# Mutating a nanobody against antibiotic biosynthesis monooxygenase

The target was antibiotic biosynthesis monooxygenase from Actinomycetes.

Target sequence: MSVRIVLEMRVLDSCEPADFLREWDNVSKAVATFSGNLGQALGRSLLDDRIFFVTSDWIDEPSFRAFETSERQDELTAGLRSLRASARMNVQQILIEHKGDRP

Starting nanobody, numbered sequentially: QVQLVESGGGLVQAGGSLRLSCAASGSLSNVREMGWYRQAPGKQRELVAAINIGGRLTYADSVKGRFTLSRDNAKNTVYLQMNSLKPEDTAVYYCNVFDNDEYWGQGTQVTVSS

All structures were computed rather than measured, so every effect on binding is a prediction.

## Mutant 1: N52->D and D101->Y

With N52->D in CDR2 and D101->Y in CDR3, the nanobody was predicted to bind far more weakly than the starting design. Its N52 had hydrogen-bonded to target D74 and the target T69 backbone, while its D101 had formed a salt bridge with target R88. The mutant could not be placed reliably, so repulsion from target D74 and loss of that bridge were only possible causes.

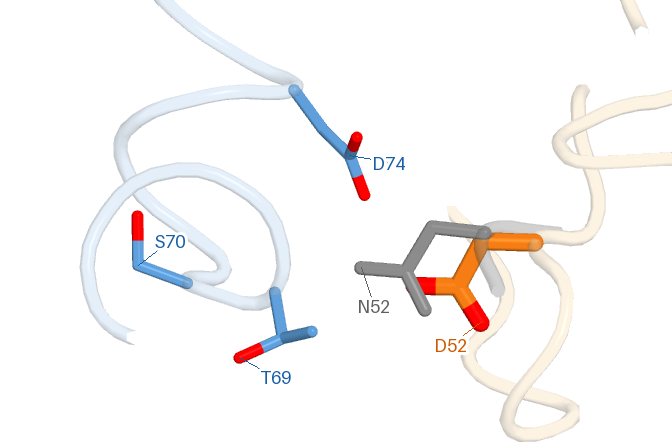
N52->D near target T69, S70 and D74, with the old side chain gray, the new one orange and target residues blue. Dashes in these pictures mark polar contacts in a single prediction; a bond that most other predictions lack is treated as absent in the text.

## Mutant 2: R32->H and N52->Y

R32->H in CDR1, together with N52->Y, left predicted binding about the same. Histidine replaced a salt bridge to target E68 with a hydrogen bond and removed a positive charge near target R65. Tyrosine still lay against target D74 but lacked the asparagine's hydrogen bonds, suggesting that these were dispensable.

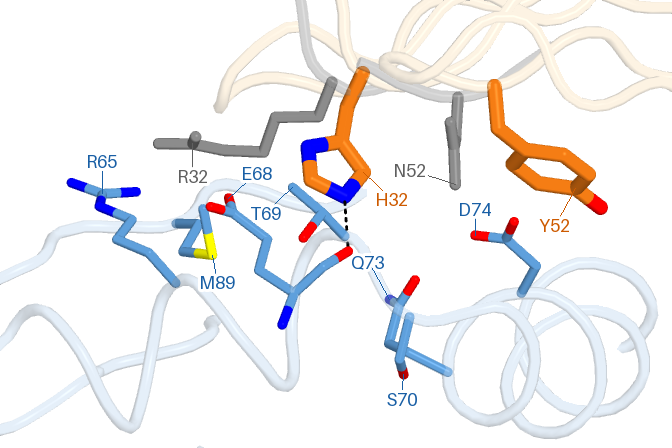
R32->H and N52->Y with target R65, E68, T69, D74 and M89.

## Mutant 3: F98->Q and E102->D

The CDR3 mutations F98->Q and E102->D made predicted binding much weaker. Binder F98 had only grazed the target, whereas binder E102 had paired with target R84 and made a backbone hydrogen bond to target A87. No dependable model of the complex emerged to show which change mattered.

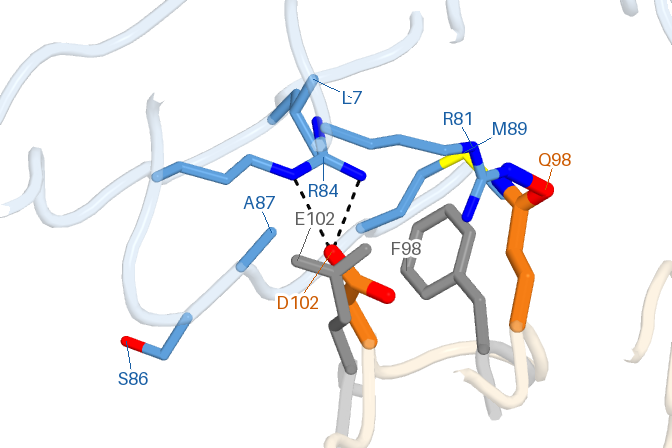
F98->Q and E102->D among target R81, R84, A87 and M89.

## Mutant 4: E33->F and T58->R

The mutant carrying E33->F in CDR1 and T58->R in CDR2 was predicted to bind more tightly, and it became the working design. Phenylalanine gave up a salt bridge to target R81 but still rested against it, and removed a negative charge near target D74. The new arginine reached the acidic target pair D74 and E75. Elsewhere, binder E102 gained a salt bridge to target R81, and framework Y37 a hydrogen bond to the target A78 backbone. Better charge matching may have helped, through either mutation.

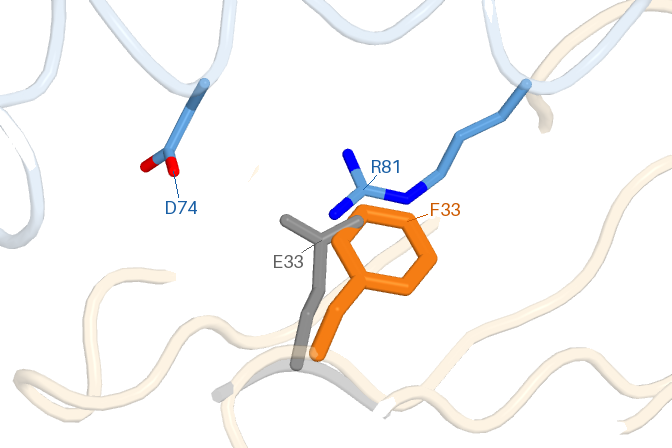
E33->F beside target D74 and R81.

## Mutant 5: I53->M and N96->E

Adding I53->M in CDR2 and N96->E in CDR3 weakened predicted binding. Methionine extended the contact with target T69 to target E68, and glutamate formed a salt bridge with target R81. However, binder R45 and F98 lost their packing against target S82 and A87, respectively, which may have outweighed the gains.

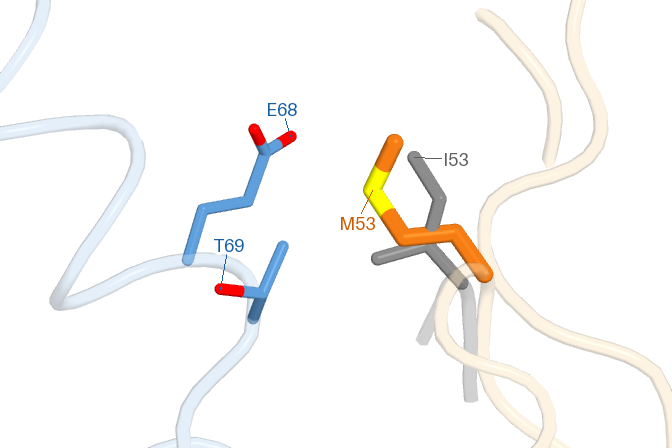
I53->M beside target E68 and T69.

## Mutant 6: R58->K and F98->L

With R58->K and F98->L, the nanobody was expected to bind far more weakly than the working design. Lysine kept contact with target E75 but lost target D74. Leucine lost the phenylalanine's packing against target A87, perhaps because it could not fill the space of the ring.

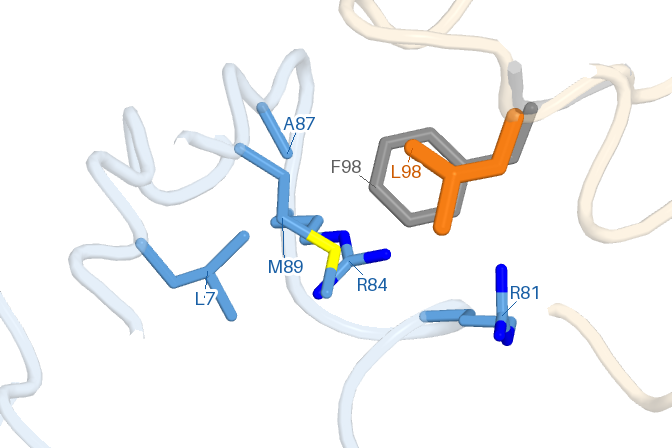
F98->L among target L7, R81, A87 and M89.

## Mutant 7: R58->K and D101->E

Pairing R58->K with D101->E made little difference to predicted binding. Lysine only brushed target D74 and E75, while glutamate preserved the salt bridge to target R88. That lysine was tolerated here pointed to F98->L as the likelier problem in mutant 6.

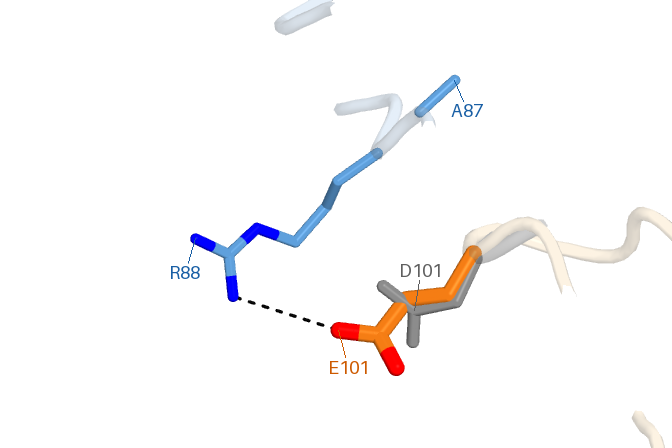
D101->E beside target A87 and R88.

## Mutant 8: F33->G and N100->S

F33->G and the CDR3 mutation N100->S gave a nanobody predicted to bind more weakly. Serine retained the backbone hydrogen bond to target M89, but glycine had no side chain to lay against target R81. Binder Y37 also lost its bond to target A78. The lost packing seemed the likelier cause, though neither mutation was tried alone.

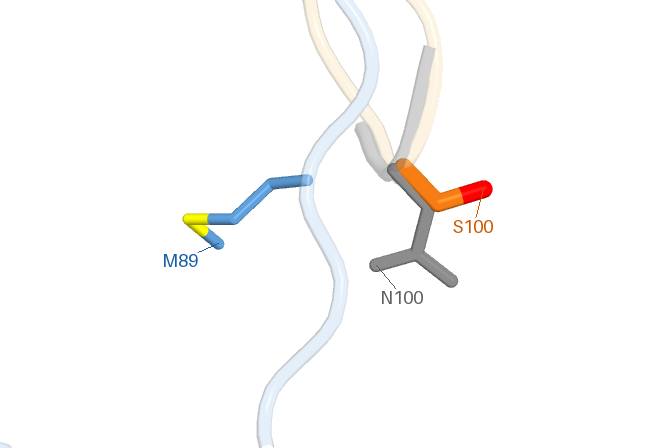
N100->S next to target M89.

## Mutant 9: N52->F and R58->K

Predicted binding held roughly steady with N52->F and R58->K. Phenylalanine touched target D74 without the asparagine's hydrogen bond, and lysine again made scant contact with target D74 and E75. As in mutant 2, binder position 52 appeared to have room for a ring.

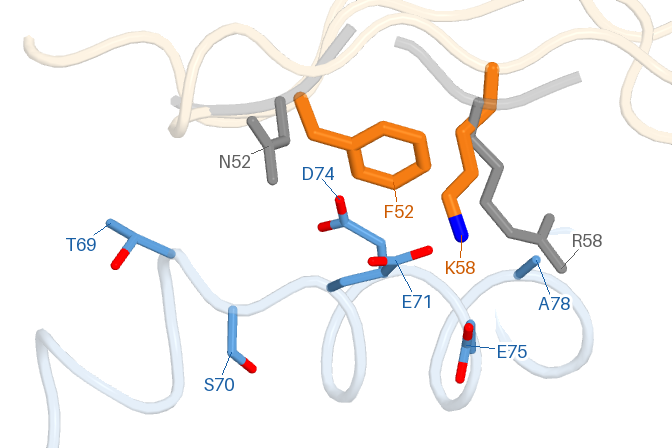
N52->F and R58->K near target T69, E71, D74 and E75.

## Mutant 10: R58->Y and E102->F

Introducing R58->Y and E102->F sharply weakened predicted binding, and no reliable bound arrangement was found. Binder E102 had bridged target R81 and R84, and binder R58 had lain against target D74 and E75. Neutral rings could match the charge of neither patch, a plausible reason for the loss.

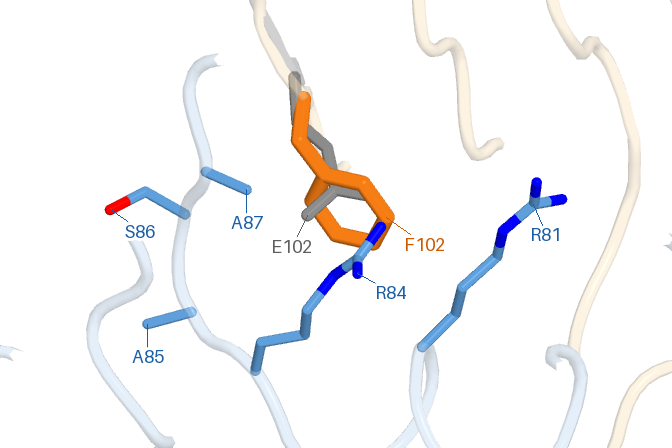
E102->F near target R81, R84, S86 and A87.

## Mutant 11: F33->D and D101->V

The F33->D and D101->V mutant was predicted to bind about as tightly as the working design. Aspartate restored a salt bridge to target R81, along with a like charge near target D74. Valine traded the bridge to target R88 for packing. The contacts that binder Y37 and E102 had gained in mutant 4 disappeared, so they probably did not explain that improvement alone.

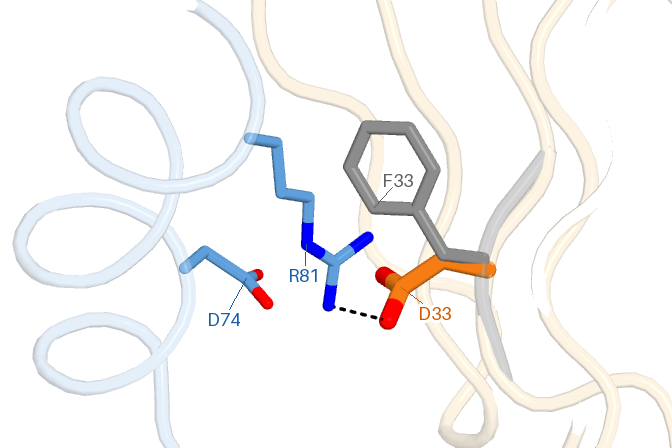
F33->D beside target D74 and R81.

## Mutant 12: R58->K and D101->R

R58->K with D101->R produced no clear shift in predicted binding. The new arginine lay against target R88 despite their like charges, lysine skimmed target E75, and binder R56 gained a hydrogen bond to the target S70 backbone. The salt bridge at binder position 101 again looked unnecessary.

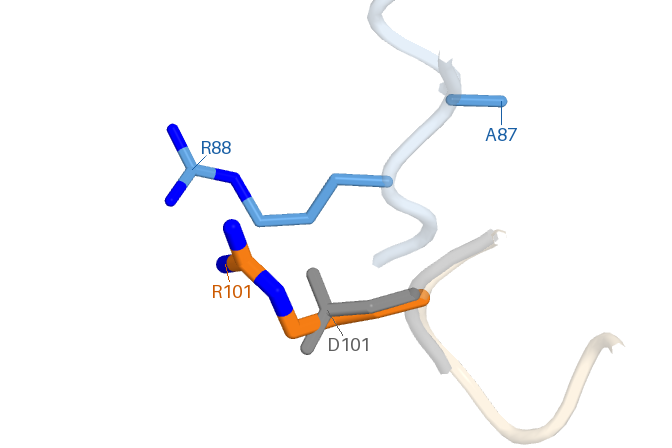
D101->R beside target A87 and R88.

## Mutant 13: F98->L and E102->D

Combining F98->L and E102->D gave far weaker predicted binding, with no trustworthy placement on the target. Both mutations kept the chemical class but shrank the side chain. Reach may therefore have mattered, toward target A87 for the ring and target R81 and R84 for the acid.

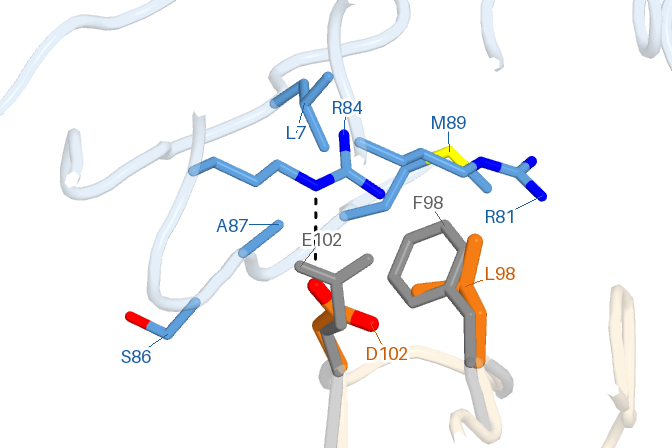
F98->L and E102->D among target R81, R84, A87 and M89.

## Mutant 14: F33->W and E102->R

After F33->W and E102->R, the nanobody was predicted to bind much more weakly. Its position was too uncertain to assign contacts. Arginine would put a positive charge where glutamate had paired with target R81 and R84, making repulsion plausible, though the bulkier tryptophan could also have contributed.

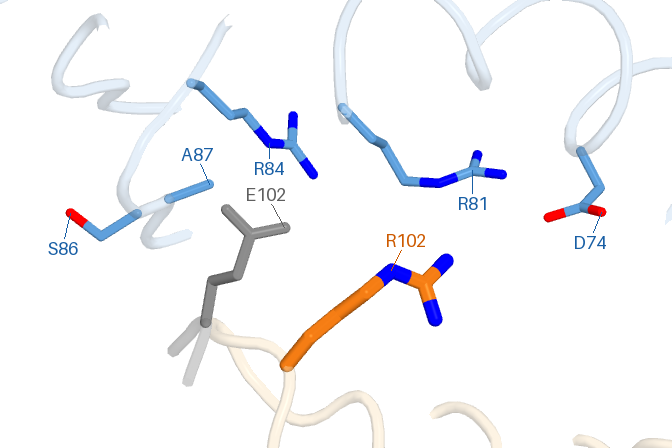
E102->R near target R81, R84 and A87.

## Mutant 15: R32->H and R56->Y

Predicted binding weakened with R32->H and the CDR2 mutation R56->Y. Histidine again hydrogen-bonded to target E68. Tyrosine lay along target T69, S70 and E71 but lost the salt bridge to target D74 and the hydrogen bond to the target T69 backbone. Since histidine had been tolerated in mutant 2, losing binder R56 was the likelier cause.

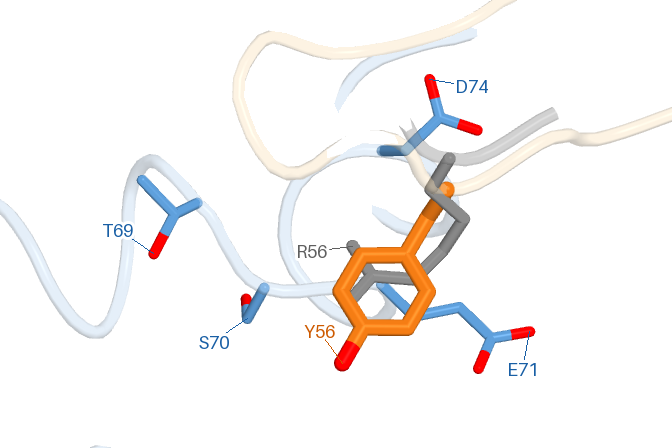
R56->Y near target T69, S70, E71 and D74.

## Mutant 16: R32->K and D101->E

With R32->K and D101->E, the nanobody was predicted to bind more tightly, and both mutations entered the working design. Lysine, like arginine, bridged to target E68, touched target M89 and sat near target R65. Glutamate made only glancing contact with target R88, without the former salt bridge. These contacts did not explain the gain.

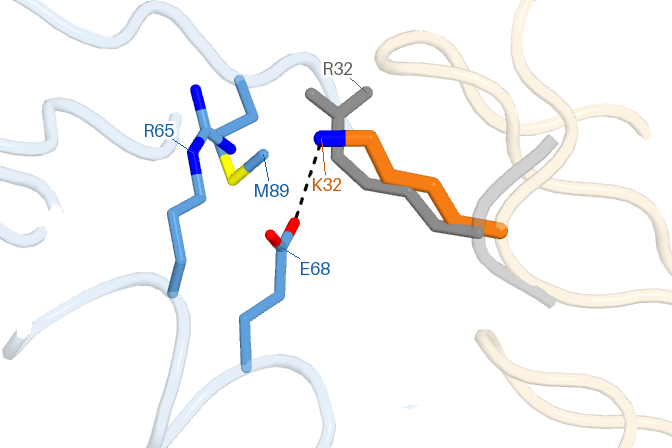
R32->K with target R65, E68 and M89.

## Mutant 17: R56->K and E102->D

R56->K and E102->D made predicted binding far weaker than that of the new working design. Lysine paired with target E71 in place of D74 and lost the bond to the target T69 backbone. Aspartate held target R84 and A87 but no longer bridged to target R81. Both charges were conserved, suggesting that side-chain length and shape mattered.

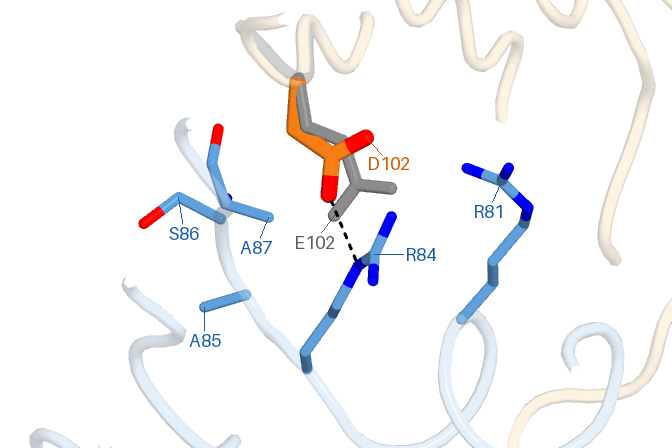
E102->D near target R81, R84, S86 and A87.

## Mutant 18: N52->T and G54->A

The CDR2 mutations N52->T and G54->A left predicted binding essentially unchanged. Threonine added a hydrogen bond to target D74, and alanine just reached target T69, where glycine had made no lasting contact. These small additions brought no evident benefit.

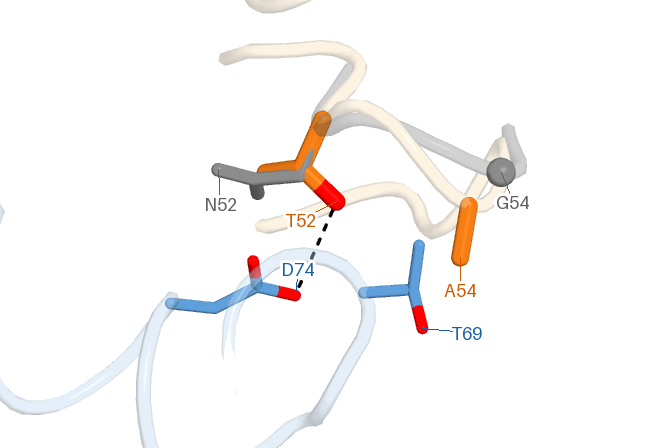
N52->T and G54->A beside target T69 and D74.

## Mutant 19: R58->I and E101->Y

The mutant with R58->I and E101->Y was expected to bind more weakly. Isoleucine touched target D74 instead of E75, tyrosine settled against target R88, and binder I53 lost contact with target E68. Removing a positive charge beside the target's acids may have hurt, but the tyrosine could not be ruled out.

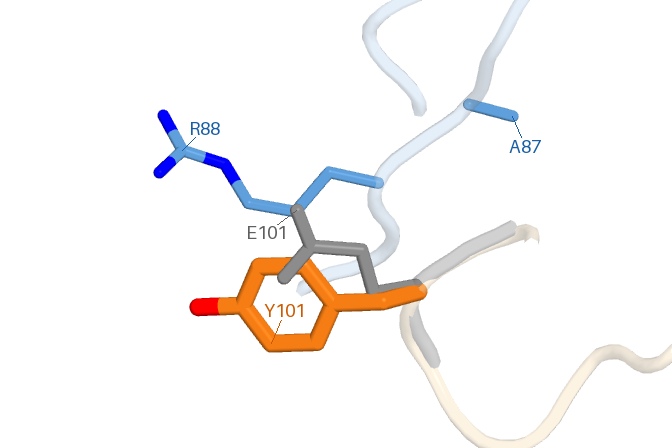
E101->Y beside target A87 and R88.

## The final design

Mutant 16 was the best design overall. It carried R32->K, E33->F, T58->R and D101->E and was predicted to bind far more tightly than the starting nanobody, with moderate confidence in the modelled interface.

Final sequence: QVQLVESGGGLVQAGGSLRLSCAASGSLSNVKFMGWYRQAPGKQRELVAAINIGGRLRYADSVKGRFTLSRDNAKNTVYLQMNSLKPEDTAVYYCNVFDNEEYWGQGTQVTVSS

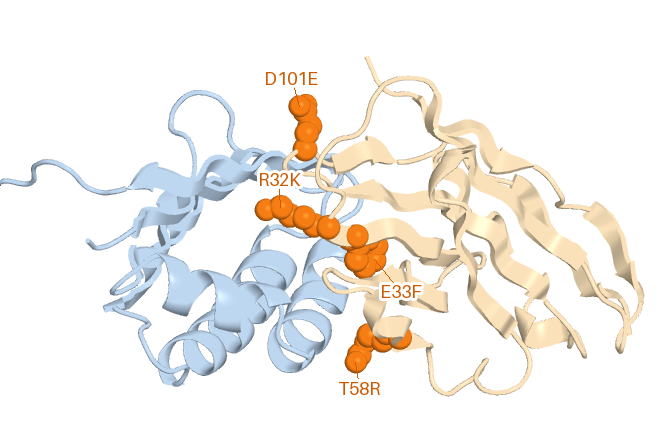
The final complex, with the target pale blue, the binder pale orange and side chains that differ from the start as orange spheres.

## What the target wanted from a binder

The predictions favored glutamate at binder position 102, long enough to bridge target R81 and R84, and phenylalanine at 98, against target A87 and M89. Every mutant altering either fared far worse, even with aspartate or leucine, although each carried two mutations. Backbone hydrogen bonds from binder 100 and 102 joined CDR3 to the target strand, while binder F33, Y37 and W104 packed around target R81.

Facing the target's acidic stretch, the predictions favored positive binder side chains: lysine at 32 for target E68, arginine at 56 for target D74, and arginine or lysine at 58 near target E75. Binder position 52 accepted several neutral residues, and 101 accepted either charge or valine.

On the evidence of paired mutations, the predictions disfavored glycine at binder 33, aspartate at 52, tyrosine at 101, methionine at 53 combined with glutamate at 96, an uncharged replacement for R56 or R58 and, above all, any of the tested substitutes for F98 or E102.